Supplementary note: stepwise mutation of a helical minibinder against an IS110 family transposase

The most distinctive feature of this site is an exposed phenylalanine, an aromatic side chain on a helical surface that also offers aliphatic, polar and charged neighbors. The target is an IS110 family transposase from Gammaproteobacteria, possibly only one domain of it; transposases are enzymes that move DNA segments within genomes. The binder is a 71-residue helical minibinder. The structures and the changes in binding described here all come from a computer model, and none has been tested in the laboratory.

Target sequence: MEMVSNFAGIDVASRWLDICLNDGSVERIDNSFTAITEWVASLPQVTAIAMEATGRYHSLLASIAFQHGHTVYVLNPRAVYYYAVGIGRRQKSDKADAAVIRRYLCNEHDNLKPWKPATANQELIKMLTNHRASVVNVNST
Starting binder sequence: MRLSFPELLREARRILRDPRGFRERAERFLEELSRHDDRPTRAVVRLVRRAFERGNHRVGILFAIHFLETQ

Computed backbone of the complex, before any changes:
């Protein structure tokens, strides 16, 4: 029986990630390659990292965390919403959203399927959708 | 003498273009990148190394290119 001792809930927005860790504090970082890479590298052990599917804004975090070796969960926003209602929380606060996501993960991880990228090309496309240089890199050189 | 970031970017792009000895050239590239000791570069080196350990060398090089393009 594998014990998962580190749980992170991430409230994903276009410019920011709000991170709730085991200690319950919330930290904000840029939703950028460098900030995400530094944060993921700072984690001392394999961490279960949960985020809601938010179109494409979660893809960079999900891909970087997965490749670093963490366990990634991309959650159904409706499931998280109804969980929050059931525990009496409102979904309008960024900090409460990350804490709710973490709490959901802690309670439900045994019933959740970890996320993995479908292919390397899809992962590449997701990374490059947030970057102006995508056309130059692979096909033109 | 260690390679500059522009030199590293050119090397990473060359690695993607030429399939000959891809894994070996990717590993040498990571060794050269790792000679930089600033905190953001160390974090990217760890990420790329993890990708290589999982057999995802192309993904690792793409991570490095993305990083270097923003420097």
């Amino acid at each position: 029986m594998e014990m998962v001792s580190n749980f992170a809930g991430i409230d994903v927005a276009s410019r920011w990630l709000d991170i709730c860790l085991n200690d319950g504090s919330v930290e904000r970082i840029d939703n950028s390659f460098t900030a995400i890479t530094e944060w993921v590298a700072s984690l001392p052990q394999v961490t279960a990292i949960a985020m809601e599917a938010t179109g494409r804004y979660h893809s960079l975090l999900a891909s970087i965390a997965f490749q670093h070796g963490h366990t990634v969960y991309v959650l159904n926003p409706r499931a998280v919403y109804y969980y929050a209602v059931g525990i009496g929380r409102r979904q309008k606060s960024d900090k409460a959203d990350a804490a709710v996501i973490r709490r959901y993960l802690c309670n439900e991880h045994d019933n959740l399927k970890p996320w993995k990228p479908a292919t390397a090309n899809q992962e590449l496309i997701k990374m490059l959708t947030n970057h102006r240089a995508s056309v130059v890199n692979v096909n033109s050189t | 003498m260690r390679l500059s970031f522009p030199e590293l970017l050119r090397e990473a792009r060359r690695i993607l273009r030429d399939p000959r000895g891809f894994r070996e050239r990717a590993e040498r590239f990571l060794e050269e990148l790792s000679r930089h000791d600033d905190r953001p570069t160390r974090a990217v080196v760890r990420l790329v190394r993890r990708a290589f350990e999982r057999g995802n060398h192309r993904v690792g090089i793409l991570f490095a290119i993305h990083f270097l393009e923003t420097q």

That phenylalanine is the target's F33. Around it lie the target's T34, T37, E38 and A41, then S63, I64, F66, Q67 and H68, with G69 in a loop and I125 and R132 on other helices. The starting binder covers this surface with its helices 3 and 4. On helix 3, the binder's R39 forms a salt bridge with the target's E38, and L47 rests among F33, T37, I64, Q67 and H68. On helix 4, the binder's F63, H66 and F67 all meet F33. In the loop between these helices, the binder's N56 hydrogen-bonds to the target's Q67. Each step below mutates the template, meaning the best design so far, and is compared with it.

Step 1 is the mutation F67Y, on binder helix 4, and predicted binding is stronger. Y67 enters the template. The old phenylalanine sits against the target's F33, and the new tyrosine stays there. The contact list therefore shows no new partner to account for the gain. A plausible reading is that tyrosine keeps the aromatic ring that suits F33 while its added hydroxyl is tolerated.

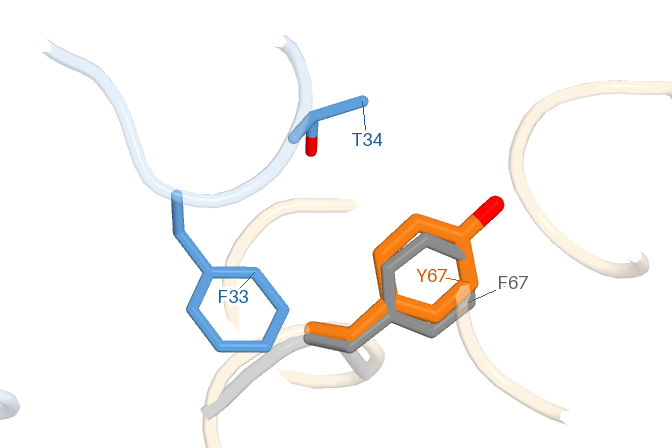
F67Y in close-up, with the old side chain in gray, the new one in orange and the target's F33 and T34 in blue. Each close-up shows one of several predicted models, with close polar atoms joined by dashes; the text goes by what most predictions agree on, which may be fewer bonds.

Step 2 is R54A, near the end of binder helix 3. Predicted binding is weaker, and the template keeps R54. The arginine lies along the target's F66 and Q67, whereas the alanine has no lasting contact with the target. Elsewhere, the binder's F63 also loses its contact with the target's I64. The likely reason is size: alanine is too short to replace the long arginine side chain over F66 and Q67.

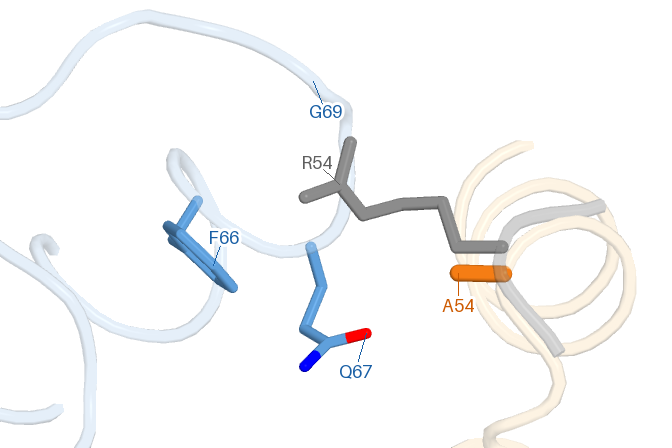
R54A in close-up, with the target's F66, Q67 and G69.

Step 3 is R50Q, one helical turn earlier on binder helix 3, and predicted binding is much weaker. The template stays unchanged. In it, R50 sits against the target's H68. With Q50 the model gives no trustworthy placement of the binder, so no replacement contacts can be read. Glutamine is polar but uncharged and shorter than arginine, and losing the charge or the reach may be what hurts.

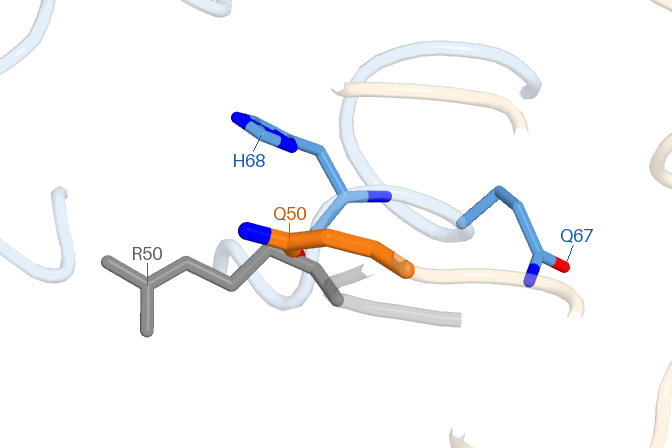
R50Q in close-up, with the target's Q67 and H68.

Step 4 returns to position 54 with R54D. Predicted binding is much weaker, a larger loss than alanine causes there, and R54 remains. The arginine's contacts with the target's F66 and Q67 are again at stake, but this time the model cannot settle on a bound arrangement. Aspartate is short, like alanine, and also carries a negative charge in place of a positive one, which probably makes it a still poorer neighbor for this patch.

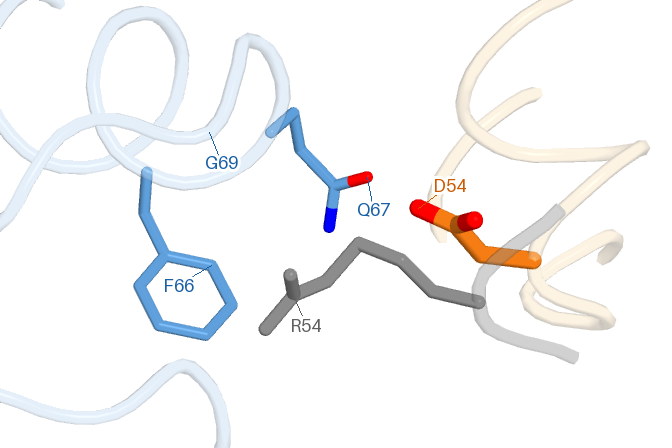
R54D in close-up, with the target's F66, Q67 and G69.

Step 5 is L16M, on binder helix 1, away from the main contact surface, and predicted binding is weaker. The template retains L16. Neither the leucine nor the methionine makes a lasting contact with the target, so the interface offers no explanation. An effect on the binder's own packing is possible, but nothing in the contacts shows it.

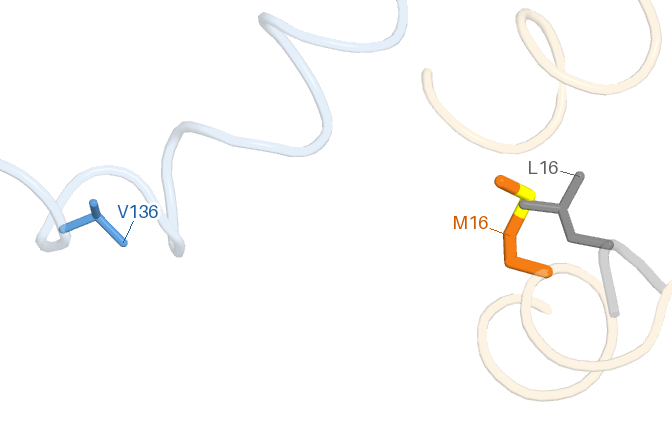
L16M in close-up, with the target's V136.

Step 6 combines L62F and F63L, neighboring mutations on binder helix 4 that together exchange the two side chains. Predicted binding is much weaker, and neither is carried forward. In the template, L62 only grazes the target's I125 and V138, while F63 sits against F33, I64 and Q67. The double mutant has no reliable bound model. Moving the aromatic ring away from position 63 may cost the contact with F33, but the two mutations were made together and their effects cannot be separated.

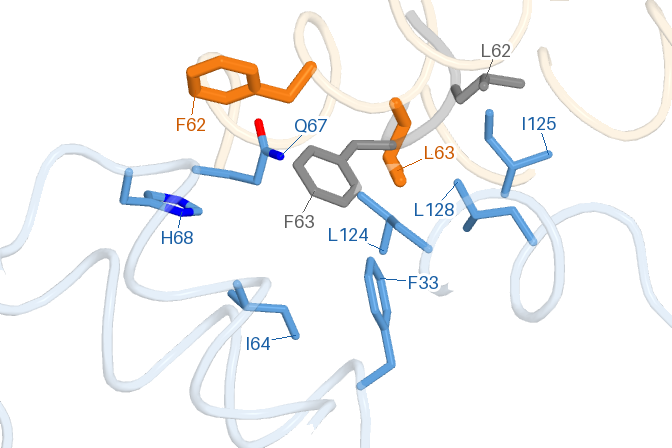
L62F and F63L in close-up, with the target's F33, I64, Q67, H68, L124, I125 and L128.

Step 7 is Y67E, at the position that changed in step 1, and predicted binding is much weaker. Y67 stays in the template. There the tyrosine rests on the target's F33; with glutamate, the model finds no dependable placement. The simplest inference is that a charged, non-aromatic side chain is a poor partner for the exposed phenylalanine.

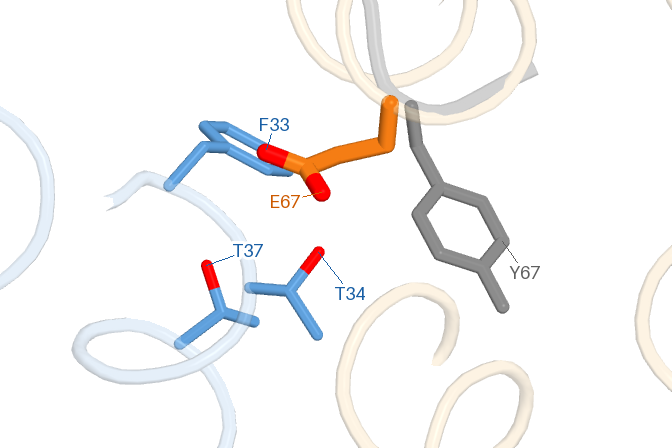
Y67E in close-up, the variant laid onto the earlier design's pose, with the target's F33, T34 and T37.

Step 8 is F63Y, which puts a tyrosine at the center of binder helix 4's contact surface. Predicted binding is much weaker, so F63 is retained. The new side chain still meets the target's F33 and Q67, gains L124, and hydrogen-bonds to the backbone of S63. It loses I64, however. Although the contact list looks respectable, a polar hydroxyl is probably unwelcome where the phenylalanine had a greasy neighbor, and the new hydrogen bond does not make up for it.

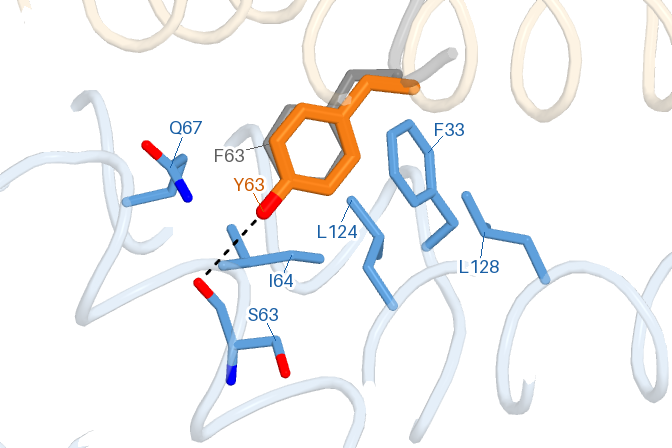
F63Y in close-up, with the target's F33, S63, I64, Q67, L124 and L128.

Step 9 pairs A43I with R50H, both on binder helix 3. Predicted binding is much weaker, and the template is unchanged. Its A43 fits against the target's T37 and E38, and its R50 against H68; the double mutant yields no bound model worth trusting. Isoleucine is much bulkier than alanine and may crowd the helix, while histidine is shorter than arginine and usually less charged. Which of the two does the damage is left open.

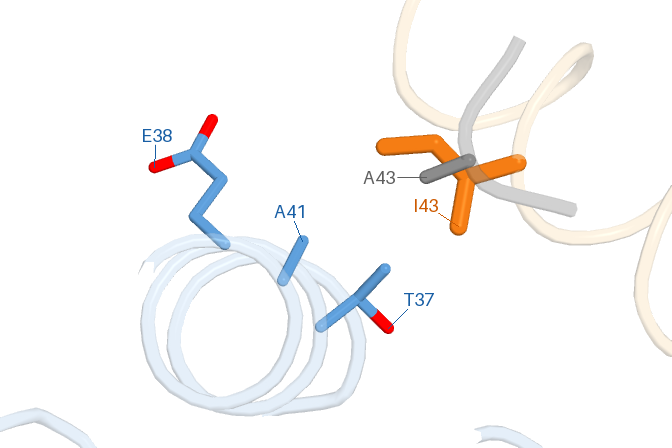
The A43I mutation in close-up, with the target's T37, E38 and A41.

Step 10 pairs R46E on binder helix 3 with L62E on helix 4, and predicted binding is stronger. Both glutamates join the template. R46 had contacted the target's A41 and hydrogen-bonded to its backbone; E46 gives that up and sits against H68 instead. At position 62 contact is slight before and after, touching I125 and V138 with leucine, then I125 and L128 with glutamate. An acidic side chain is a reasonable neighbor for a histidine, which may help at position 46, but the gain belongs to the pair.

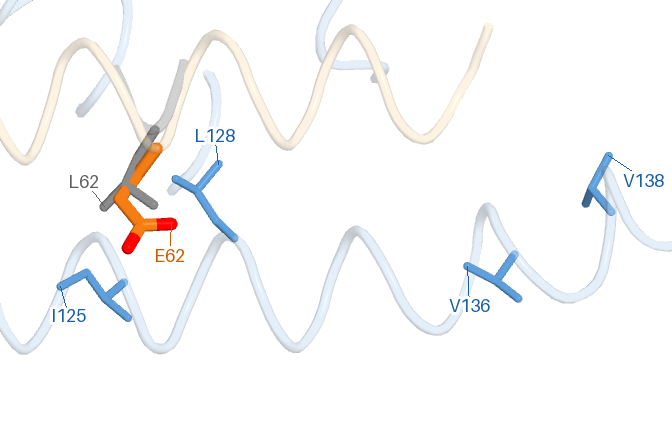
The L62E mutation in close-up, with the target's I125, L128, V136 and V138.

Step 11 is A51T, on binder helix 3, and predicted binding is stronger. T51 becomes part of the template. The alanine only brushes the target's Q67, whereas the threonine sits firmly against it. The binder's H66 loses a contact with the target's L128 at the same time. The likely benefit is modest extra size at a spot with room for it, next to a polar partner that suits threonine.

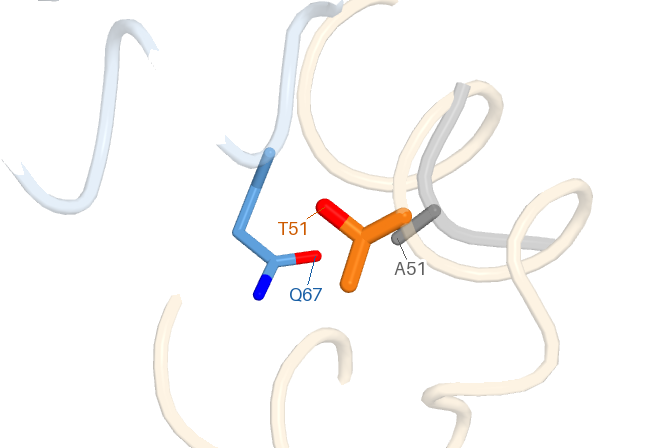
A51T in close-up, with the target's Q67.

Step 12 pairs P40A, on binder helix 3, with R58A, on helix 4. Predicted binding is weaker, and the template keeps P40 and R58. The proline's contact with the target's E38 fades to a light touch on T34 and E38, and the arginine's contact with I125 thins in the same way. The whole binder also shifts on the target. Both replacements are smaller, so lost contact area is a fair guess, though the share due to each is unknown.

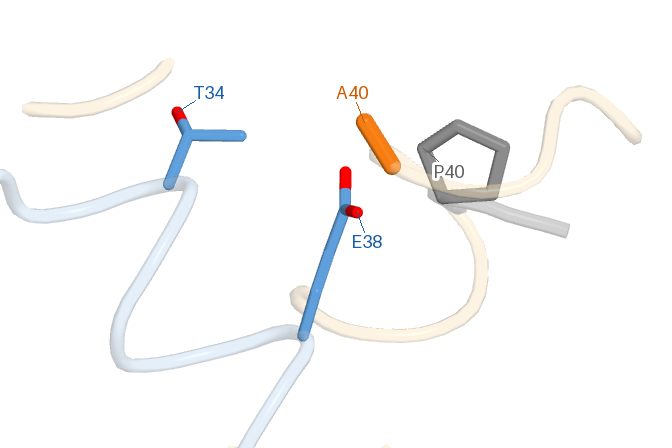
The P40A mutation in close-up, with the target's T34 and E38.

Step 13 pairs R54K with N56M, at the end of binder helix 3 and in the loop after it. Predicted binding is much weaker, and neither is adopted. K54 keeps the contact with the target's Q67 but loses F66. M56 cannot replace the asparagine's hydrogen bond to Q67 and only skims Q67 and A120. The disturbance spreads: the binder's T51 and V59 lose Q67, and F63 trades I64 for L124. Replacing a polar loop residue with a greasy one probably contributes, but the lysine's part cannot be isolated.

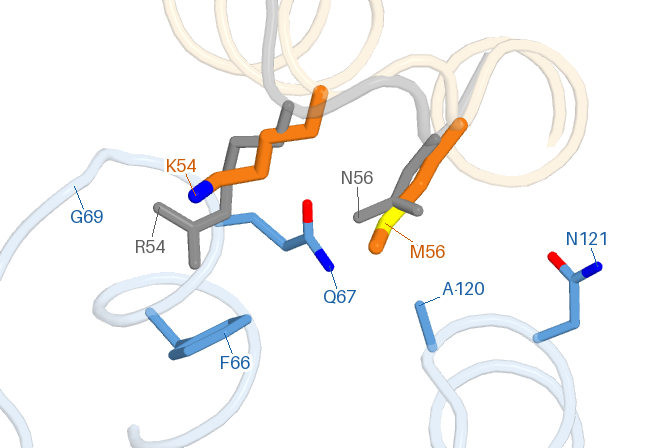
R54K and N56M in close-up, with the target's F66, Q67, G69, A120 and N121.

Step 14 pairs E46Q with R50N, two mutations on binder helix 3 facing the target's H68. Predicted binding is much weaker, and E46 and R50 remain. Contacts with H68 are not lost: Q46 adds a hydrogen bond to it, and N50 hydrogen-bonds both to its backbone, as R50 does in the template, and to H68 itself. Elsewhere T51 loses Q67 and V59 gains N121. Since both mutations remove a charge, the charges may matter more than the count of hydrogen bonds, but the pair does not show which one.

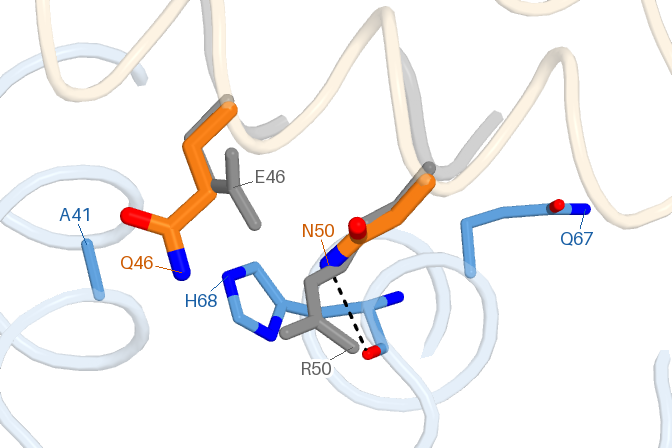
E46Q and R50N in close-up, with the target's A41, Q67 and H68.

Step 15 is R50Y, and predicted binding is much weaker. R50 stays. In the template it lies against the target's H68 and hydrogen-bonds to that residue's backbone; with tyrosine, the model reaches no credible bound arrangement. Tyrosine is large and can form hydrogen bonds, but it lacks arginine's positive charge, as do the other replacements tried here.

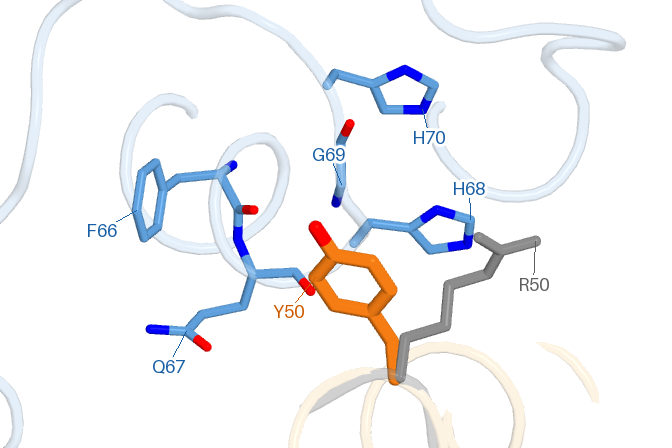
R50Y in close-up, the variant laid onto the earlier design's pose, with the target's F66, Q67, H68, G69 and H70.

Step 16 is V59I, on binder helix 4, and predicted binding is essentially unchanged. The template keeps V59. Valine and isoleucine both rest against the target's Q67. The two are similar greasy side chains, so the extra carbon seems to be accommodated without adding anything useful.

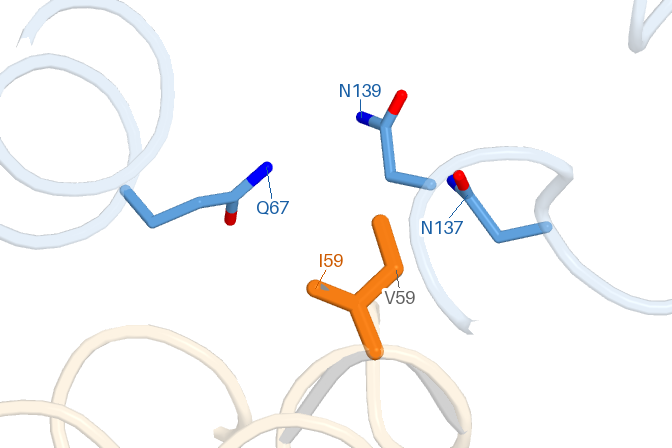
V59I in close-up, the old binder laid onto the new pose, with the target's Q67, N137 and N139.

Step 17 is R10E, on binder helix 1, and predicted binding again stays level. R10 is kept. Neither side chain has a lasting contact with the target, which fits the flat result even though the charge is reversed.

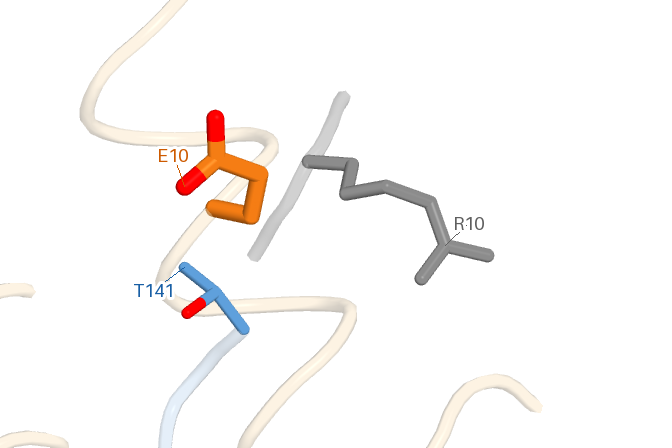
R10E in close-up, with the target's T141.

The best design therefore carries F67Y, R46E, L62E and A51T, and its predicted binding is much stronger than that of the starting binder, with a confidently modelled interface.

Final binder sequence: MRLSFPELLREARRILRDPRGFRERAERFLEELSRHDDRPTRAVVELVRRTFERGNHRVGIEFAIHYLETQ

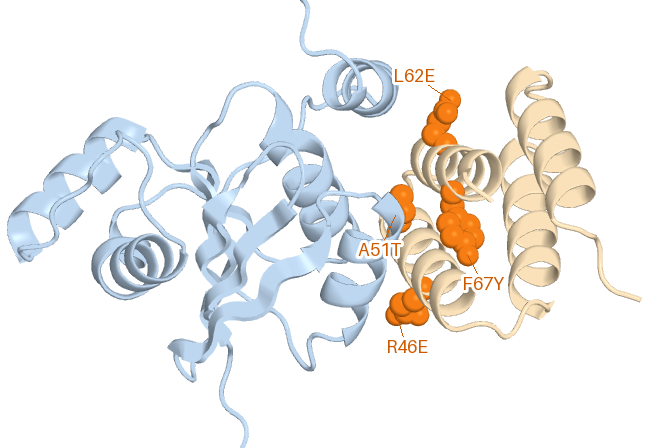
The whole final complex, with the target in pale blue, the binder in pale orange, and the side chains that differ from the start as orange spheres.

Taken together, the predictions favor a binder that meets the target's F33 with aromatic side chains from helix 4. Position 67 accepts phenylalanine and does better with tyrosine, but not with glutamate. Position 63 favors phenylalanine: tyrosine alone is much worse, and leucine fails in a pair. L47, also against F33, was never mutated, so its importance is only presumed from its many contacts.

Beside H68, position 50 favors arginine. Glutamine and tyrosine each fail alone, and histidine and asparagine fail in pairs, which suggests a need for long reach and positive charge together. Glutamate at position 46 also lies against H68, but it arrived with L62E, so its own value is unproven. Over F66 and Q67, position 54 favors arginine; alanine is worse and aspartate worse still, while lysine was tried only alongside N56M. Around Q67, threonine suits position 51, and either valine or isoleucine serves at 59. Asparagine at 56 supplies a hydrogen bond that seems worth keeping, with the same doubt about the pair.

Near E38, the salt bridge from R39 was never tested, and the small A43 and the P40 contact are best left alone, since changes to them came only in losing pairs. What to avoid, on this evidence, is acidic charge at 54 or 67, added polarity at 63, and uncharged substitutes at 50. Helix 1 is not automatically free to change: R10E is neutral, but L16M weakens predicted binding for reasons the contacts do not reveal.